Scientist: The target is the signal transduction protein TRAP from Mammaliicoccus, possibly a single domain of it: MIIVNAKFEVQDDFIYEYEELVKDLVRDSKQESGNVAYSHFKSTEDENVYLMYEIWEDEQAIASHNNSEHFKYFSSQVKEILNGPLDIKVSQTV

The starting binder is a nanobody: EVQLVESGGGLVQPGGSLRLSCAASGFSISLYYMGWFRQAPGQEREFVAWIDPQGIGTYYSDSAKGRFTISRDNAKNTVYLQMNSLKPEDTGVYFCAKSSSSSYDLGLMDSWGQGTQVTVSS

Backbone model:
């Protein structure tokens, strides 16, 4: 299994827009056959920081997710509202 | 074994375009940050472009912004650099790199390719 932790820092003015945008991503990503988990969290320490916690069966499942229309739409929209580089860590389970 | 093989370099006139490719083997590019760096003779290797594992974030040096585009093709396990409006100062060896880190600091790269020569001459 593959674990993805994606940390998003959002511009303060776009928090509401981001939270609405990410709802569709989460809903549709959970429908993908290779998805084990797809959960979105807000930091209790920084109001503009979020974590996407993802578990995928294999690399094929991740490749399918990255080519999905819901991911491409999210990706195209979120670029304008982030407040810095994304921090994405990918890990494999033993 | 991890390998990065650059191609697509060559001689081009100012204002021309080139598309560089970085074919990866031994790992999936979907798991890593990927980027392009360049080195002119007598200069330090410098950052050009960077893309996150999911393709959401792309980042460019000031000299590349607006002219160069980094992209990825997961099906071919390949990263590209489309270079437009090339200038003589873009001349150098272009290197593909992978990293587990969001930082494009040279010391944090996991692997480098051998490089491909780009020459922009009038």
């Amino acid at each position: 299994m593959i674990i993805v932790n994606a940390k998003f820092e959002v511009q303060d003015d776009f928090i509401y827009e981001y939270e609405e945008l990410v709802k569709d991503l989460v809903r549709d990503s959970k429908q993908e056959s290779g998805n084990v988990a797809y959960s979105h969290f807000k930091s209790t320490e920084d109001e503009n920081v979020y974590l996407m916690y993802e578990i995928w069966e294999d690399e094929q499942a991740i490749a399918s997710h990255n080519n999905s229309e819901h991911f491409k739409y999210f990706s195209s929209q979120v670029k304008e509202i982030l407040n810095g580089p994304l921090d994405i860590k990918v890990s494999q389970t033993v | 074994e991890v390998q990065l093989v650059e191609s697509g370099g060559g001689l081009v006139q100012p204002g021309g375009s080139l598309r560089l490719s970085c074919a990866a083997s031994g790992f999936s590019i979907s798991l890593y940050y990927m980027g392009w760096f360049r080195q002119a003779p007598g200069q330090e290797r410098e950052f050009v472009a960077w893309i996150d594992p999911q393709g959401i974030g792309t980042y460019y040096s000031d000299s590349a912004k607006g002219r160069f585009t980094i992209s990825r093709d997961n099906a071919k396990n390949t990263v590209y650099l489309q270079m437009n409006s090339l200038k003589p100062e873009d001349t150098g060896v272009y290197f593909c790199a992978k990293s587990s880190s969001s930082s494009y600091d040279l010391g944090l790269m996991d692997s480098w390719g051998q490089g491909t020569q780009v020459t922009v001459s009038s």

Where do they meet?

Colleague: Nothing here comes from measurement; every structure and outcome is a prediction. The site combines target strands bearing I2, I88 and V90, a loop with P85 and L86, and helices bearing E59, I62, A63, F71, F74 and V78. The nanobody, numbered sequentially along its chain, covers this largely hydrophobic surface with CDR1 and CDR2, while the backbone of its CDR3 residue S100 hydrogen-bonds to target K89.

Scientist: The first round is Y33A, in CDR1. What happens?

Colleague: Y33 hydrogen-bonds to the backbone of target L86 and I88 and rests against I88. With alanine, computed binding goes down, so the starting design remains the incumbent. The variant has no reliable placement, probably because a methyl group cannot replace the ring or its hydrogen bonds.

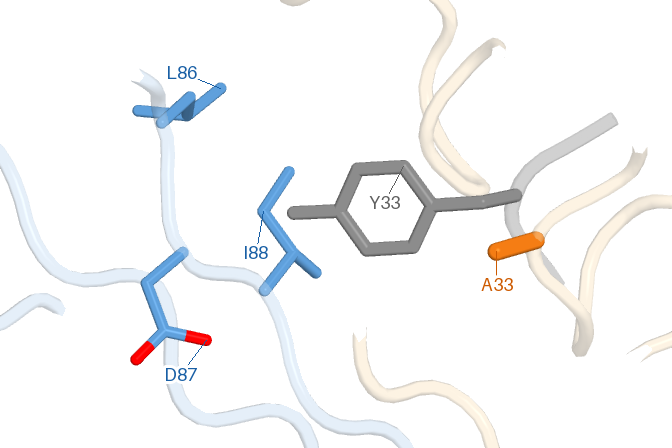
Y33A beside target L86, D87 and I88, with the old side chain gray, the new one orange and target residues blue. Only one of the repeated predictions is pictured each time, with dashes for its possible hydrogen bonds; only those that persist from model to model count as bonds in the text.

Scientist: What about Q54S, in CDR2?

Colleague: Q54 lies against target F71 and I88. Computed binding goes up, making this the incumbent. Serine only brushes the target, but binder I56 gains target F74 and V78, and binder S28 gains target E59. A smaller residue may let its neighbors settle closer.

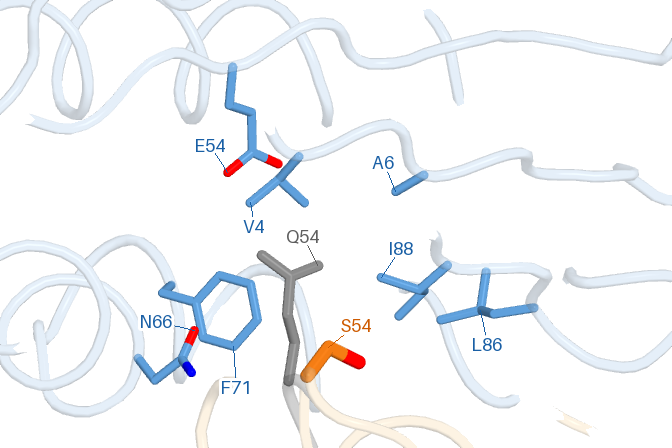
Q54S among target residues including N66, F71, L86 and I88.

Scientist: And S28Y, L31R and I56N together?

Colleague: S28 touches target E59; L31 meets target I2, E59, I62 and V90; I56 sits among target F71, F74, S75, V78 and L86. Computed binding goes down sharply, and the incumbent stays. No dependable pose emerges. Putting charged or polar groups on hydrophobic patches is a plausible cause, though no substitution can be singled out.

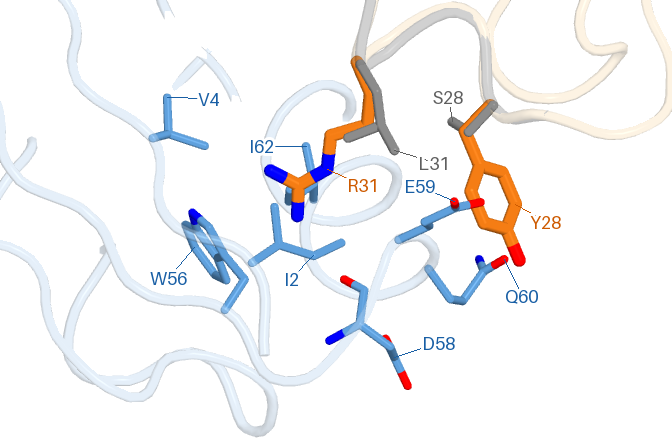
L31R and S28Y laid onto the earlier pose, near target I2, E59 and I62.

Scientist: What does S30L do in CDR1?

Colleague: S30 grazes target I62, A63 and N66. With leucine, computed binding goes up, and the substitution is kept. L30 presses against target E59, I62 and A63, while binder S28 loses target E59. The longer nonpolar side chain probably covers helix surface that serine leaves exposed.

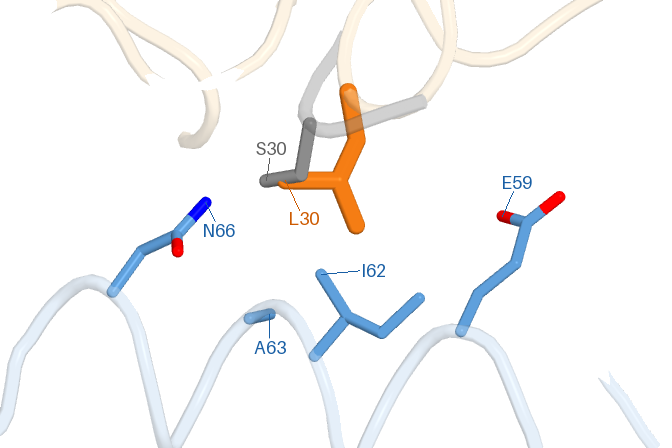
S30L with target E59, I62, A63 and N66.

Scientist: How about S102P, G107D and L108D, in CDR3?

Colleague: S102 hydrogen-bonds to target D87; the other two have no lasting target contact. Computed binding goes up, and all three join the incumbent. None of the new residues holds onto the target, yet binder L31 gains target I2 and binder P53 gains target V90, while binder L30 loses target E59. The benefit seems indirect and cannot be assigned to one substitution.

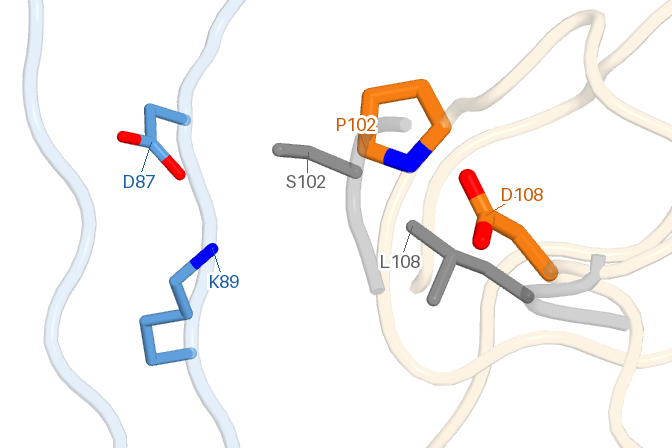
S102P and L108D, shown with target D87 and K89.

Scientist: Next, S54T, L106P and D108A?

Colleague: S54 lightly touches target N66, F71, L86 and I88; L106 and D108 make no persistent contact. This round sends computed binding down and is set aside. T54 meets target I88, but binder P53 loses target V90. Threonine's branch may nudge CDR2, or the CDR3 changes may be responsible.

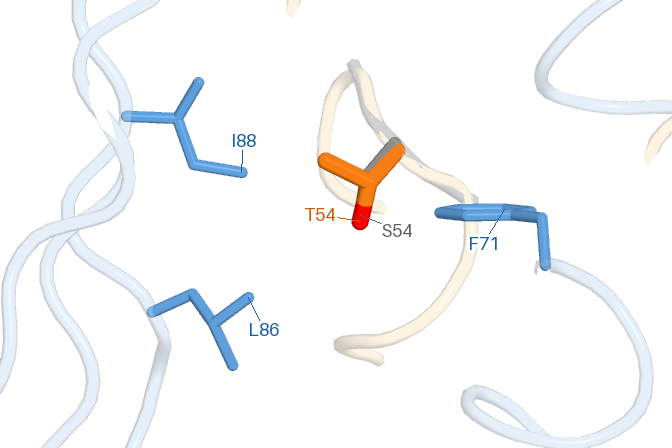
S54T near target F71, L86 and I88.

Scientist: What about M34A, S54Y and D108A?

Colleague: Of these, only S54 has even a light hold on the target. Computed binding goes down, leaving the incumbent in place. Y54 reaches target V4, A6, F71 and I88 and hydrogen-bonds to target E54. However, binder P53 loses target V90, and binder I56 loses target F71 and F74. The ring may displace its neighbors, though the other substitutions could contribute.

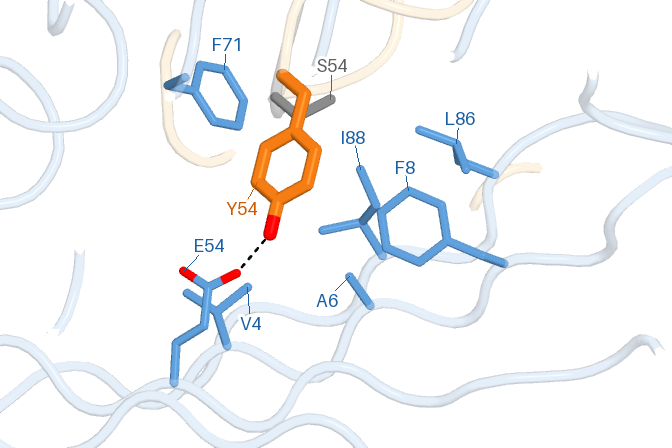
S54Y with target V4, A6, E54, F71 and I88 among the residues drawn.

Scientist: And L30V, D52N and Y59F?

Colleague: L30 covers target I62 and A63, and D52 adjoins target I88. Binder Y59 rests on target P85 and hydrogen-bonds to the target's L86 backbone. Computed binding goes far down, so none is kept. The pose is uncertain; shorter reach at 30, lost charge at 52 and the missing hydroxyl at 59 are all possible causes.

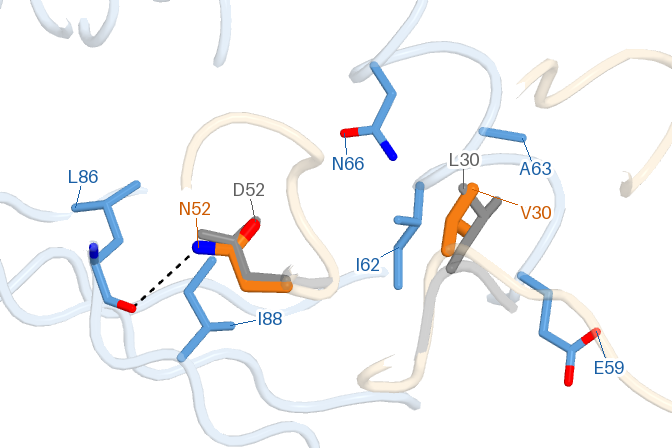
L30V and D52N near target I62, A63, L86 and I88.

Scientist: What does S101T do?

Colleague: S101, in CDR3, skims target K89. Threonine takes computed binding down, so serine stays. T101 has no stable contact, and binder L31 and P53 lose target I2 and V90, respectively. The local contacts do not explain those distant losses.

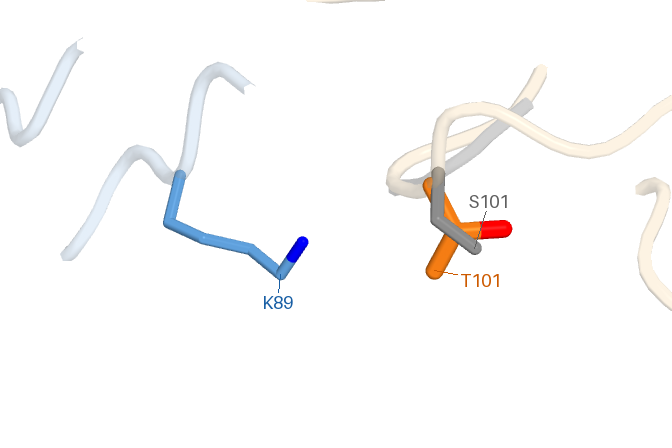
S101T beside target K89.

Scientist: And L30S, restoring the starting residue?

Colleague: L30 sits on target I62 and A63. Computed binding goes down steeply, and the incumbent keeps leucine. Serine merely grazes target E59, I62 and N66. This isolated reversal supports the idea that nonpolar coverage of that helix matters.

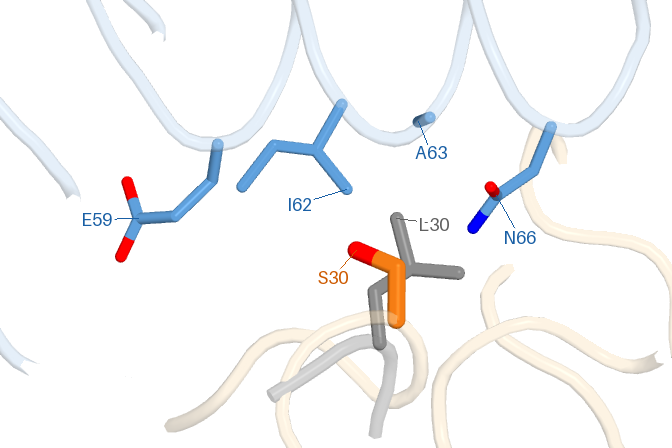
L30S with target E59, I62, A63 and N66.

Scientist: How do M34A, S54F and L106P fare?

Colleague: S54 brushes the area around target F71 and I88; M34 and L106 lack consistent contacts. Computed binding goes down by a wide margin, and the incumbent stands. F54 meets target V4, A6, F71 and I88, but binder L31, P53 and I56 lose target I2, V90 and F74, respectively. Bulk at 54 may again disturb the fit, although it is not the only change.

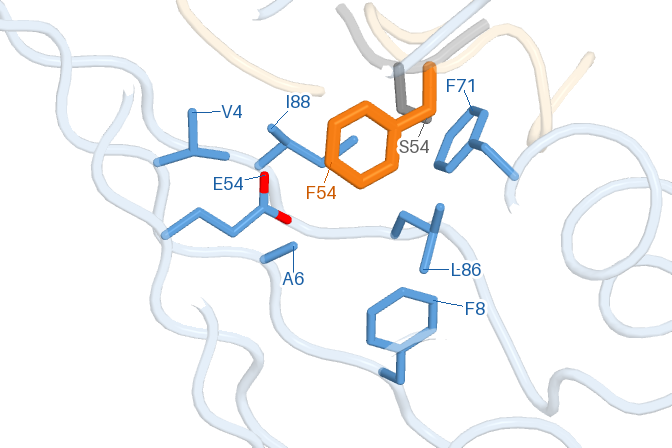
S54F amid target residues including V4, A6, F71 and I88.

Scientist: What about I56V, in CDR2?

Colleague: I56 nestles among target F71, F74, S75, V78, K79 and L86. With valine, computed binding goes far down, so isoleucine remains. V56 loses target F74 and V78 while keeping the rest. Just one carbon shorter, it apparently underfills this hydrophobic pocket.

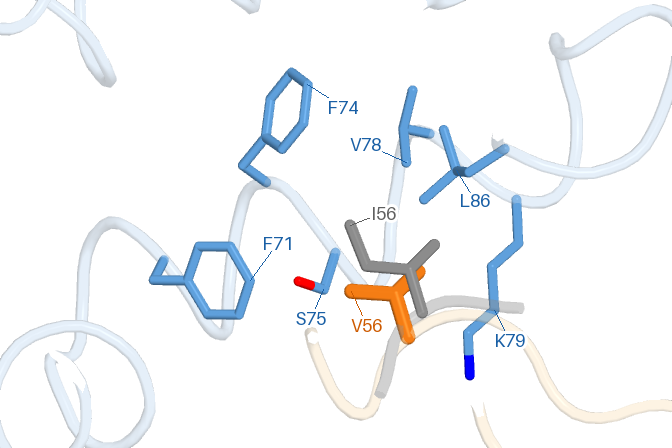
I56V surrounded by target F71, F74, S75, V78, K79 and L86.

Scientist: And S54L alone?

Colleague: Serine makes only glancing contact with target N66, F71, L86 and I88. Computed binding goes down, and the substitution is dropped. Leucine leans on target F71 and I88, but binder I56 loses target F74. With nothing else changed, this suggests that extra size at 54 costs more nearby than it gains.

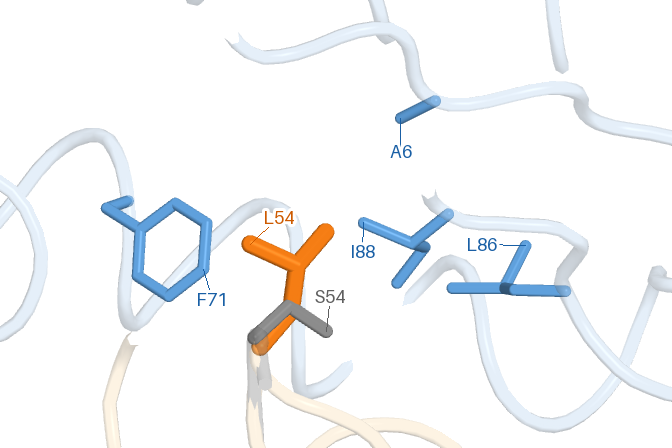
S54L near target A6, F71, L86 and I88.

Scientist: What happens with L31V, in CDR1?

Colleague: L31 spans target I2, E59 and V90. Valine sends computed binding down sharply, and the incumbent is retained. The variant cannot be placed reliably. Its shorter, beta-branched side chain may fail to bridge the target's strands and helix.

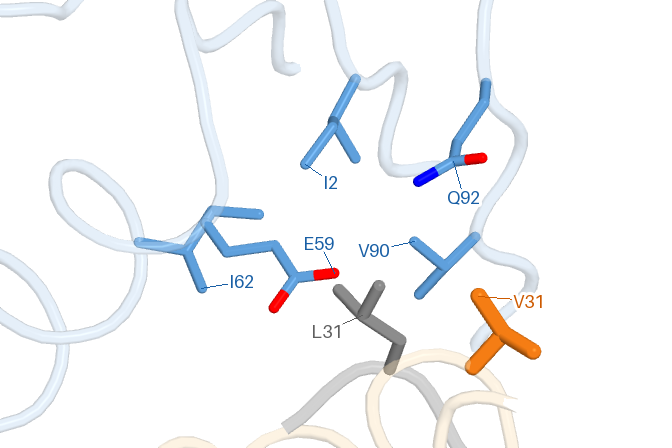
L31V with target I2, E59, I62, V90 and Q92.

Scientist: And D52V, in CDR2?

Colleague: D52 lies against target I88. Computed binding goes down a long way, so aspartate stays. There is no trustworthy pose, and that contact alone does not explain the result, since valine should suit a hydrophobic neighbor. Perhaps aspartate helps shape CDR2.

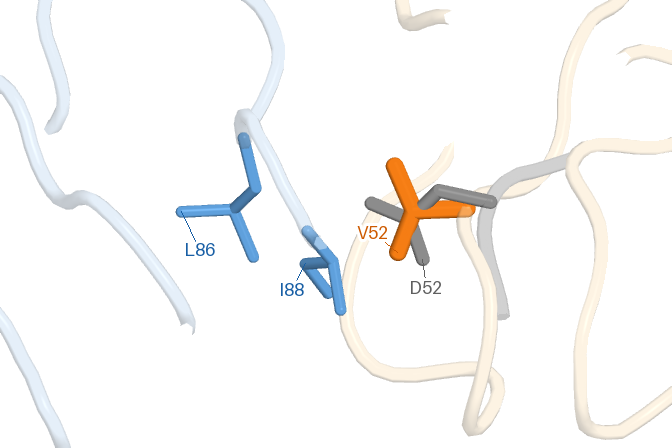
D52V beside target L86 and I88.

Scientist: What about L30W, L31W and Y59L?

Colleague: L30 contacts target I62 and A63, and L31 target I2, E59 and V90. Y59 holds target P85 and the L86 backbone. Computed binding goes down heavily, and the incumbent is unchanged. No convincing pose appears. The tryptophans may be too bulky, and leucine lacks tyrosine's hydroxyl, but these effects cannot be separated.

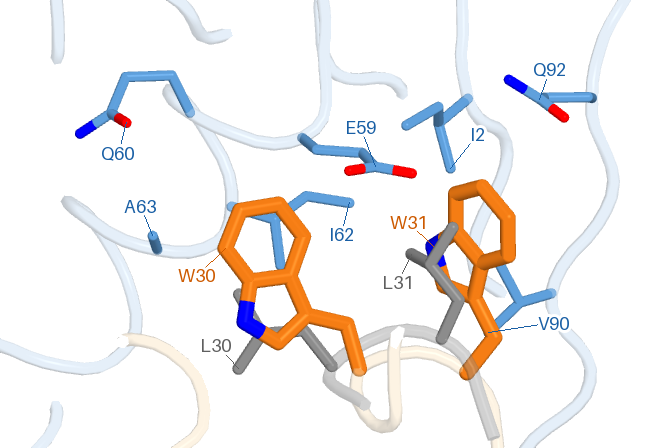
L30W and L31W near target I2, E59, I62, A63 and V90.

Scientist: Which design comes out best?

Colleague: The one carrying S30L, Q54S, S102P, G107D and L108D. Its computed binding is far above the start's, and its interface is predicted with moderate confidence: EVQLVESGGGLVQPGGSLRLSCAASGFSILLYYMGWFRQAPGQEREFVAWIDPSGIGTYYSDSAKGRFTISRDNAKNTVYLQMNSLKPEDTGVYFCAKSSSPSYDLDDMDSWGQGTQVTVSS

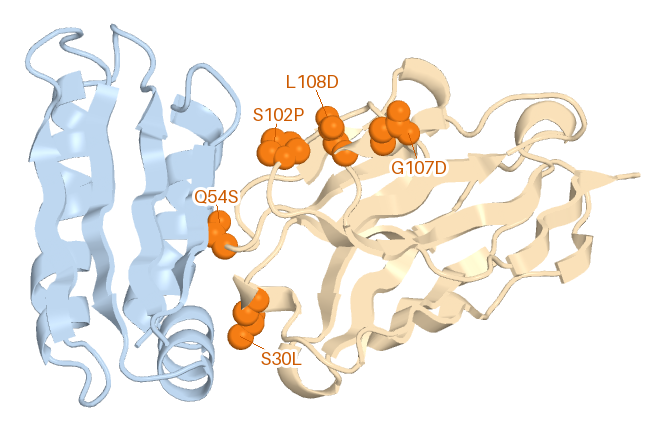
The final complex, with the target pale blue, the binder pale orange and side chains that differ from the start as orange spheres.

Scientist: So what does this target want from a binder?

Colleague: The predictions favor closely fitted aliphatic side chains: leucine at 30 on target I62 and A63, leucine at 31 on target I2 and V90, and isoleucine at 56 reaching target F74 and V78. They also favor tyrosine at 33, hydrogen-bonding to the target backbone at L86 and I88, and aspartate at 52. Binder P53 and Y59 support the interface too, though neither is changed alone. Position 54 does best as serine, apparently leaving its neighbors room, and the CDR3 substitutions are supported only as a group.

The predictions argue against shortening 30, 31 or 56, removing the ring at 33, putting valine at 52 or enlarging 54. A residue that gains contacts can still lower computed binding when its neighbors lose theirs.